# Tuning a nanobody against a CHC2 zinc finger protein

The target is a zinc finger CHC2-type domain-containing protein from a Chloroflexota bacterium.

Target sequence: MTMVDLPALKRRNPLGDVVEASGVQLRGQGRVRQGVCPFHEEQEGSFTVYADSERWFCFGCGEGGDVLDYVRRIDGLSLPQAIVRLNGGAGCDTSAAVVGGGPRPPPPPPRAAPPAPPPQPPAPPG

Starting nanobody, numbered sequentially along the chain: EVQLVESGGGLVQAGGSLRLSCAASGSISNFFLIGWYRQAPGKQRVVVASISESDIAPYSNSVKGRFTISRDNAKNTVYLQMNSLKPEDTAVYYCWLMDDGFTNYWGQGTQVTVSS

A model of the two together, with the target as the first chain:
């Protein structure tokens, strides 16, 4: 088992770059950018990337995370598979270690129906 | 555990203004985002505005230019200044917080009603 320096891996893979490489177009000002969420259906740009903390959050579906969480979710990957993808893509020597069940990571999951919005507290009467 | 208490809702004429406040109880030591969602009758709860630990404050398209979020760290309070209110802004407004572990915390909500 190879121990990976996760902080260094995340620094080499800026979240905004990873998100755009997966096909999400990000727009907006400098240290915050927004795009159409890849995890639920919407036309508004509720998917938000925060460069200062290198975290994302979708205000439409309520999901959030860091770059590893993003890669795991967008491609349906385990944590080790996401690490391989970010650590040089399919060319990393850990791809040979994960190939035992197949030649590459499983295909991306189909886009599922959007996750439910964040839980709603009981609405007070007006 | 974080508790959030909203205040400042009420009835206002279209074109008017309201200021919502959200007081957080206890220590907010590790938060990612604080903000406001709203829920109109019969509709799903949707985001209005948020502010990050670095004061980055994106807005939904429906409120850009009319609403402003701000915070006062000394008072553990977040504000939503709502200007140029429209009947479409009528909703229960909920304060919301996401901590560094991506756990959501919700207030009880405050009613905003905008009459034409």
């Amino acid at each position: 088992m190879t121990m990976v320096d996760l902080p260094a891996l995340k620094r080499r893979n800026p979240l905004g770059d990873v998100v755009e490489a997966s096909g999400v177009q990000l727009r907006g000002q400098g240290r915050v950018r927004q795009g159409v969420c890849p995890f639920h259906e919407e036309q508004e740009g509720s998917f938000t990337v925060y460069a200062d903390s290198e975290r994302w959050f979708c205000f439409g579906c309520g999901e959030g995370g860091d770059v590893l969480d993003y890669v795991r979710r967008i491609d349906g990957l385990s944590l080790p598979q996401a690490i391989v993808r970010l650590n040089g893509g399919a060319g990393c020597d850990t791809s040979a270690a994960v190939v035992g069940g197949g030649p590459r990571p499983p295909p991306p999951p189909p886009r599922a129906a959007p996750p439910a919005p964040p839980p709603q507290p009981p609405a007070p009467p007006g | 555990e974080v508790q959030l208490v909203e205040s400042g809702g009420g009835l206002v004429q279209a074109g008017g203004s309201l200021r919502l406040s959200c007081a957080a109880s206890g220590s907010i030591s590790n938060f990612f985002l604080i903000g406001w969602y709203r829920q109109a009758p019969g509709k799903q709860r949707v985001v209005v505005a948020s502010i990050s630990e670095s004061d980055i404050a994106p807005y939904s398209n429906s409120v850009k230019g009319r609403f402003t979020i701000s915070r006062d760290n000394a008072k553990n309070t977040v504000y939503l200044q709502m200007n140029s209110l429209k009947p479409e802004d009528t909703a229960v407004y909920y304060c919301w917080l996401m901590d560094d572990g991506f756990t959501n915390y919700w207030g009880q909500g405050t009613q905003v009603t905008v009459s034409s």

All structures and binding outcomes here are computed predictions, with no measurements behind them.

## The CDR loops and the target's strands

What does F102G do in the binder's CDR3? Prediction: the variant binds more weakly, so the starting design stays. F102 rests against target G64 and G65, whereas glycine makes no lasting contact. A new backbone hydrogen bond between binder D100 and target R55 apparently cannot make up for the missing ring.

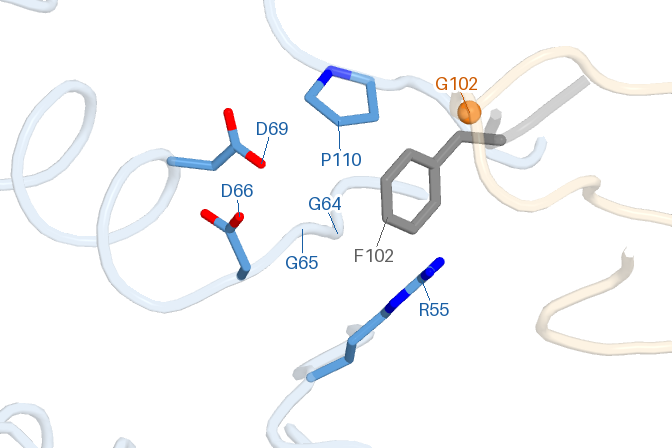
F102G near target R55, G64 and G65, with the old side chain gray, the new residue orange and the target blue. Throughout, dashed lines are the polar contacts of just the one model drawn; the text counts only contacts that most of the models share.

How does S52D fare in CDR2? Prediction: affinity is higher, and this becomes the best design so far. Both serine and aspartate lie against target Y50. The pose shifts, bringing binder framework residues Y37 and R45 against target F59 and P118, respectively, so the benefit may come from the overall fit.

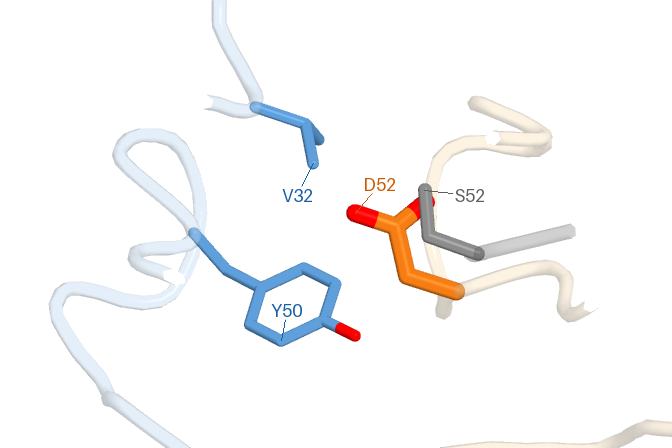
S52D beside target V32 and Y50.

What follows from L33A in CDR1? Prediction: affinity is far lower, and leucine stays. L33 touches three target aromatics, Y50, F57 and F59; with alanine, no reliable binding pose emerges. A methyl group is probably too small to fill the space among these rings.

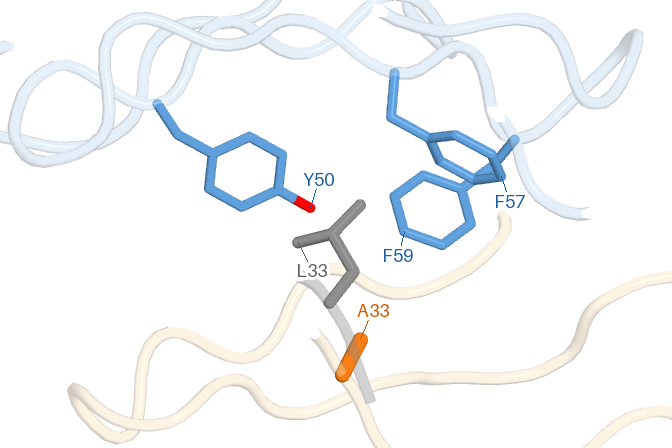
L33A with target Y50, F57 and F59.

What about D100E in CDR3? Prediction: it is expected to reduce affinity, and is dropped. D100 forms a salt bridge with target R55, while glutamate merely touches it, and binder F102 loses contact with target F57. The charge is unchanged, which suggests that side-chain length matters here.

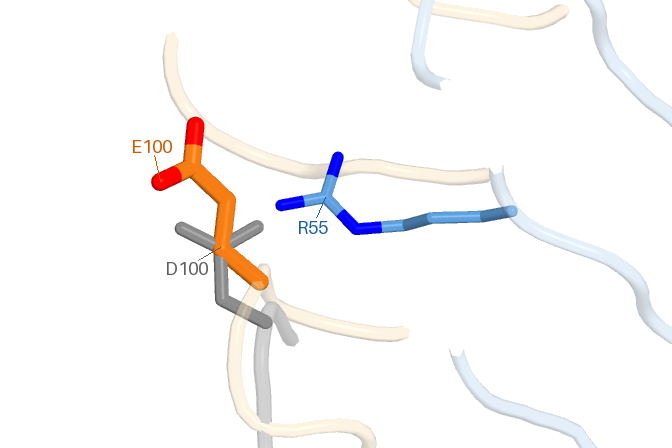
D100E next to target R55.

How does CDR3 respond to G101W/F102W? Prediction: the pair binds more tightly, and both are carried forward. W102 keeps phenylalanine's contacts with target R55, F57, G64 and G65 and adds P115. Position 101, previously without a stable partner, just grazes target P110.

In the shifted pose, binder N61 gains contact and a backbone hydrogen bond with target E44, while binder R45 leaves target P118. A broad ring may suit the exposed backbone at the target's glycines, but neither replacement can be credited alone.

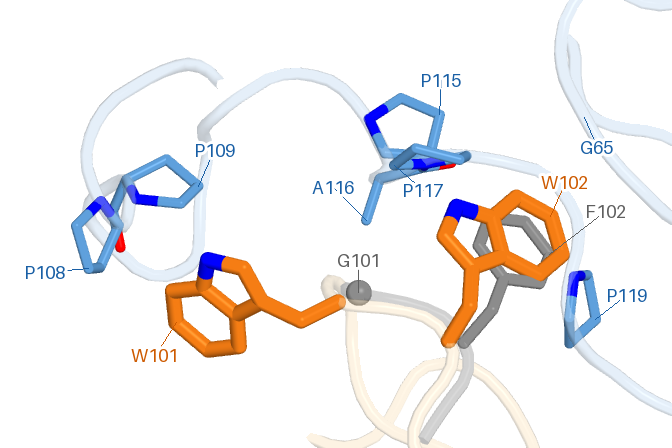
G101W/F102W near target G65, P109 and P115, with the old binder laid onto the new pose.

## Around target V32, Y50 and F57

What happens with L33E/I56Q, spanning CDR1 and CDR2? Prediction: binding is much weaker, and neither is kept. Beforehand, L33 meets the target's three aromatics and I56 meets target V32; the variant cannot be placed with confidence. Polar groups plausibly suit these hydrophobic surfaces poorly, though the two effects cannot be separated.

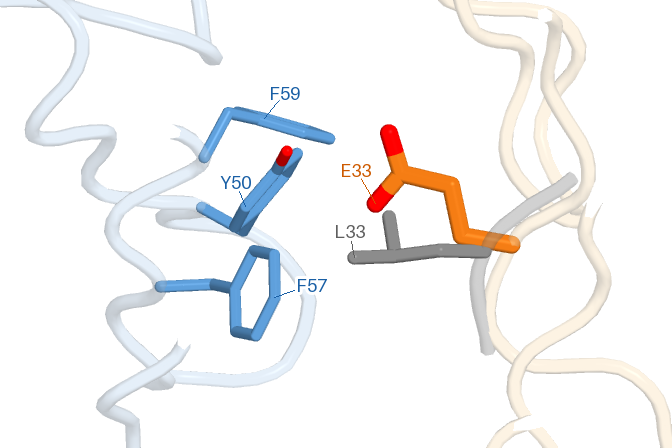
L33E among target Y50, F57 and F59, with the variant laid onto the earlier pose.

Where does A57I/M98L/D100N lead? Prediction: affinity rises, and all three join the best design so far. In CDR2, position 57 has no stable target contact before or after. In CDR3, leucine takes over methionine's contact with target F57, and asparagine swaps the salt bridge to target R55 for a hydrogen bond.

The pose moves too. Binder I56 gains target R31 and binder P58 gains target T48, while binder S54 loses a hydrogen bond to target D52 and binder N61 leaves target E44. The source of the gain is unresolved, but a charge at position 100 appears dispensable.

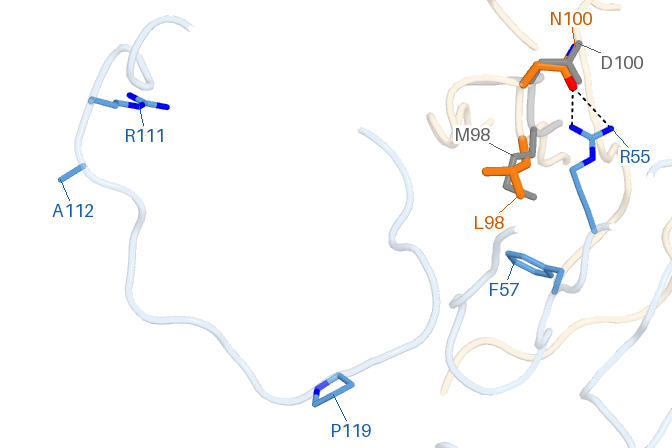
M98L and D100N with target R55, F57 and R111.

What is the effect of N30S/P58V/W102F? Prediction: affinity is about the same, so the best design so far stands. Position 30 in CDR1 has no lasting contact either way. P58 in CDR2 touches target V32, Q34, T48 and Y50, whereas valine, in a shifted pose, retains only V32. F102 keeps target R55, G64 and G65 and adds F57 and R111. Losses and gains may cancel, or each may be small.

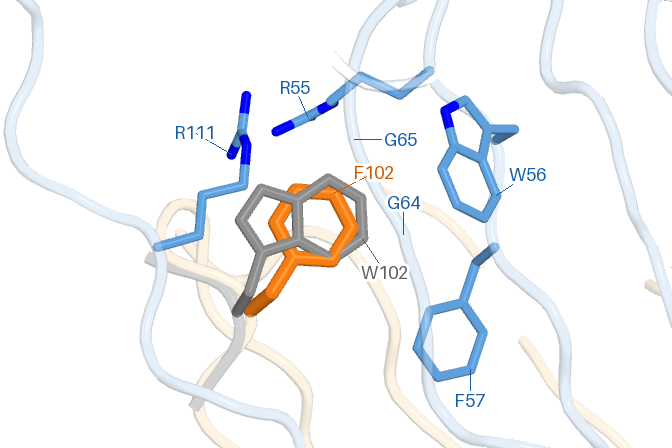
W102F near target R55, F57, G64 and G65, with the old binder laid onto the new pose.

How does L98Q play out in CDR3? Prediction: it binds far more weakly, and leucine is retained. Glutamine still touches target F57, but a polar amide is probably a poorer partner for that ring. Elsewhere, binder P58 loses target Q34, and binder Y94 gains target P121.

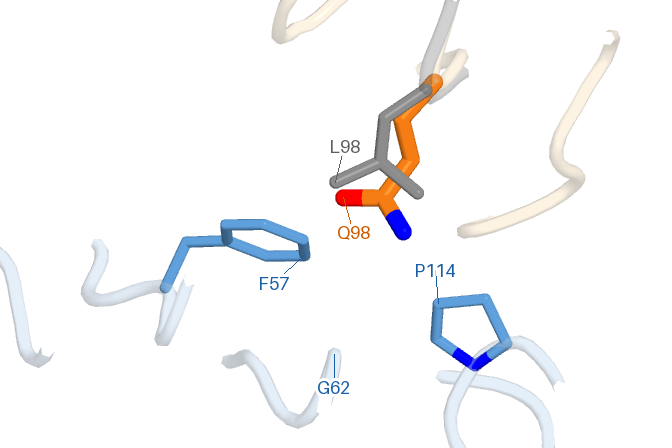
L98Q near target F57, G62 and P114, with the old binder laid onto the new pose.

What comes of P58D/L98V/N104F? Prediction: affinity falls steeply, and the set is discarded. No dependable pose is found. Aspartate puts a charge where P58 lies across the target's strands, and valine may fall short of target F57, which L98 reaches. N104 in CDR3 has no stable contact to lose, yet any of the three could contribute.

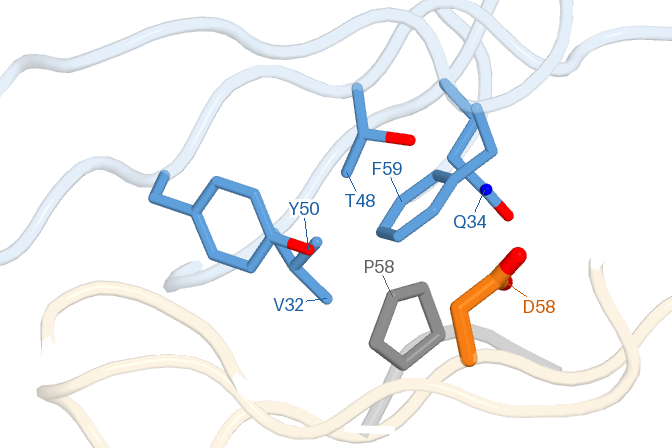
P58D with target V32, Q34, T48 and Y50, with the variant laid onto the earlier pose.

And D52L/P58L, both in CDR2? Prediction: the pair is expected to reduce affinity greatly, and is not adopted. Position 52 still touches target Y50, L58 keeps only target V32 of proline's partners, and binder W101 gains target P107. The earlier variant containing V58 loses the same contacts without an overall penalty, so those losses alone do not explain this result. Leucine's bulk or the removal of binder D52 might.

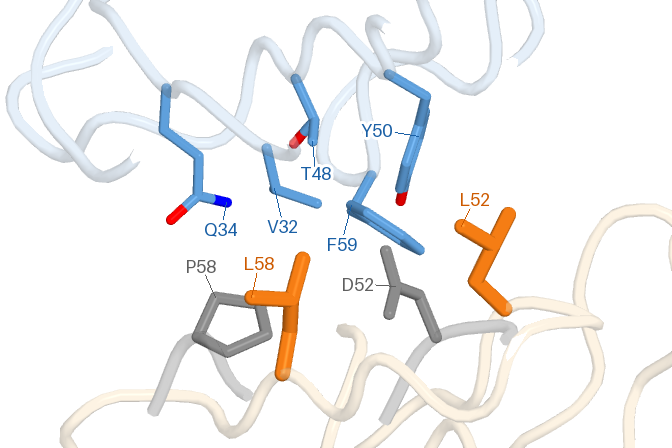
D52L/P58L near target V32, Q34, T48 and Y50.

What does I56W do in the same loop? Prediction: binding is much weaker, so isoleucine remains. Both residues touch target R31 and V32, but the pose shifts and binder P58 loses target Q34 and T48. The larger ring may push the loop out of position.

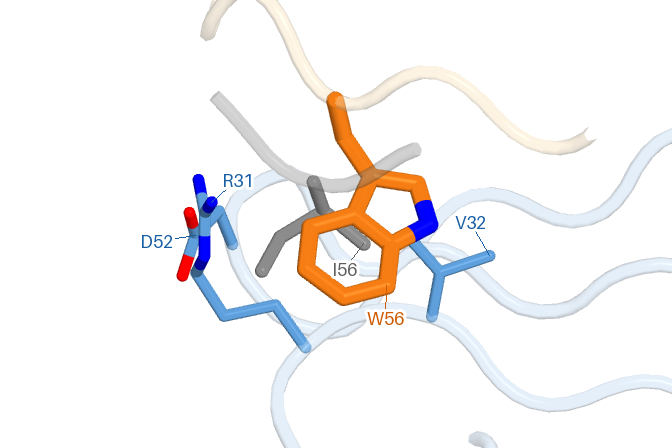
I56W beside target R31, V32 and D52.

## CDR1 and the aromatic patch

How does the binder take L33K? Prediction: affinity is far lower, and the replacement is dropped. Leucine's fit against target Y50, F57 and F59 gives way to an uncertain pose. Lysine is long enough, but burying its charge is probably costly.

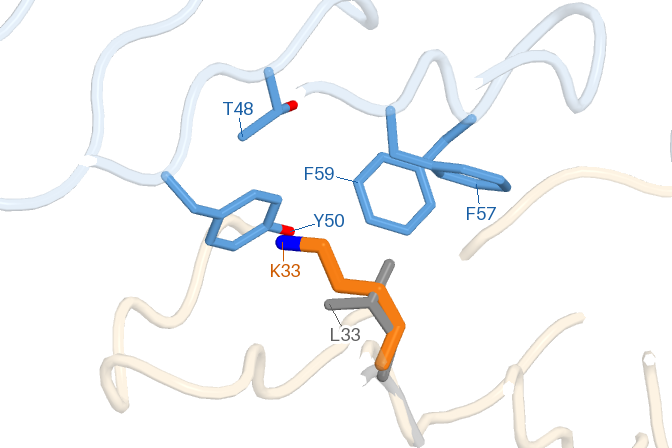
L33K near target Y50, F57 and F59, with the variant laid onto the earlier pose.

What about F32I/L33I? Prediction: this variant binds far more weakly and is set aside. I33 keeps leucine's aromatic partners, while I32 keeps target R55 but loses Y50. As the pose shifts, binder P58 loses target Q34 and T48, and binder N100 loses its hydrogen bond to target R55. New contacts from binder S54 and I56 apparently do not compensate. Shape seems to matter alongside hydrophobicity, though neither replacement is tested alone.

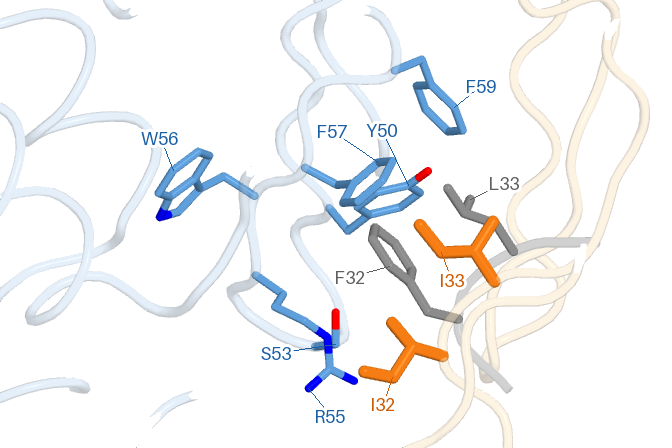
F32I/L33I with target Y50, R55, F57 and F59.

What results from F32M/I56R/W102L, one in each CDR? Prediction: affinity drops sharply, and none is kept. Beforehand, F32 contacts target Y50 and R55, I56 contacts target R31 and V32, and W102 contacts target R55, G64 and G65. The variant has no trustworthy pose, so the loss of two rings and repulsion from target R31 are only possible causes.

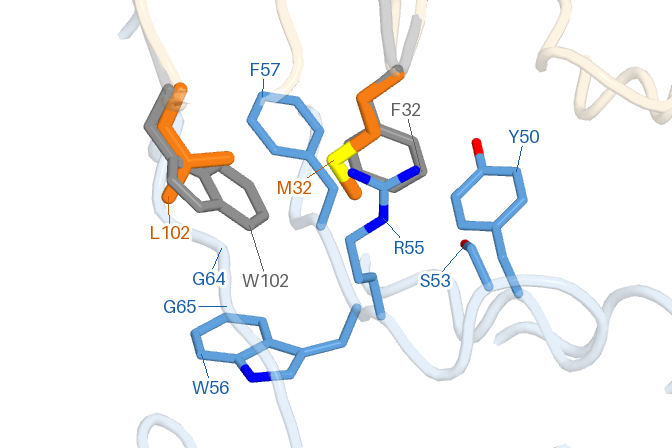
F32M and W102L near target Y50, R55, G64 and G65, with the variant laid onto the earlier pose.

## The whole interface

The best design overall carries S52D/A57I/M98L/D100N/G101W/F102W. It is predicted to bind far more tightly than the start, with a confidently modelled interface.

Final sequence: EVQLVESGGGLVQAGGSLRLSCAASGSISNFFLIGWYRQAPGKQRVVVASIDESDIIPYSNSVKGRFTISRDNAKNTVYLQMNSLKPEDTAVYYCWLLDNWWTNYWGQGTQVTVSS

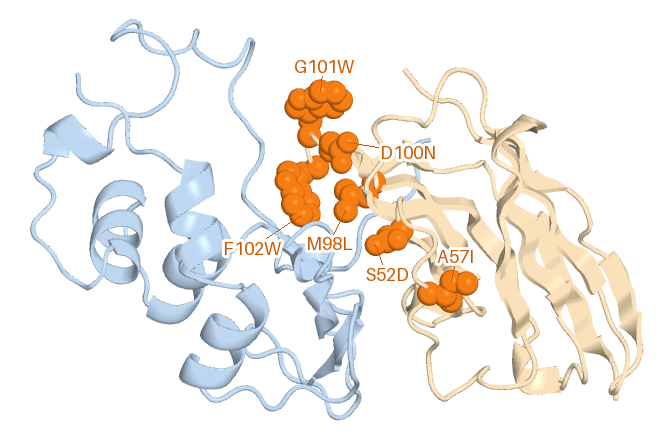
The final complex, with the target pale blue, the binder pale orange and side chains that differ from the start as orange spheres.

The predictions favor well-fitted hydrophobic cover for target Y50, F57 and F59. The clearest cases are binder L33 and L98, with F32, V47 and W96 on the same patch and Y37 hydrogen bonding to the backbone of target F59. In CDR2, they favor aspartate at 52, isoleucine at 56 and proline at 58, although valine at 58 is tolerated in one combination.

Around target R55, the favored design offers a salt bridge from E53, a short polar side chain at 100, and an aromatic ring at 102 that also covers target G64 and G65. The predictions argue against alanine or a charge at binder position 33, tryptophan at 56, glutamine at 98, glutamate at 100 and glycine at 102.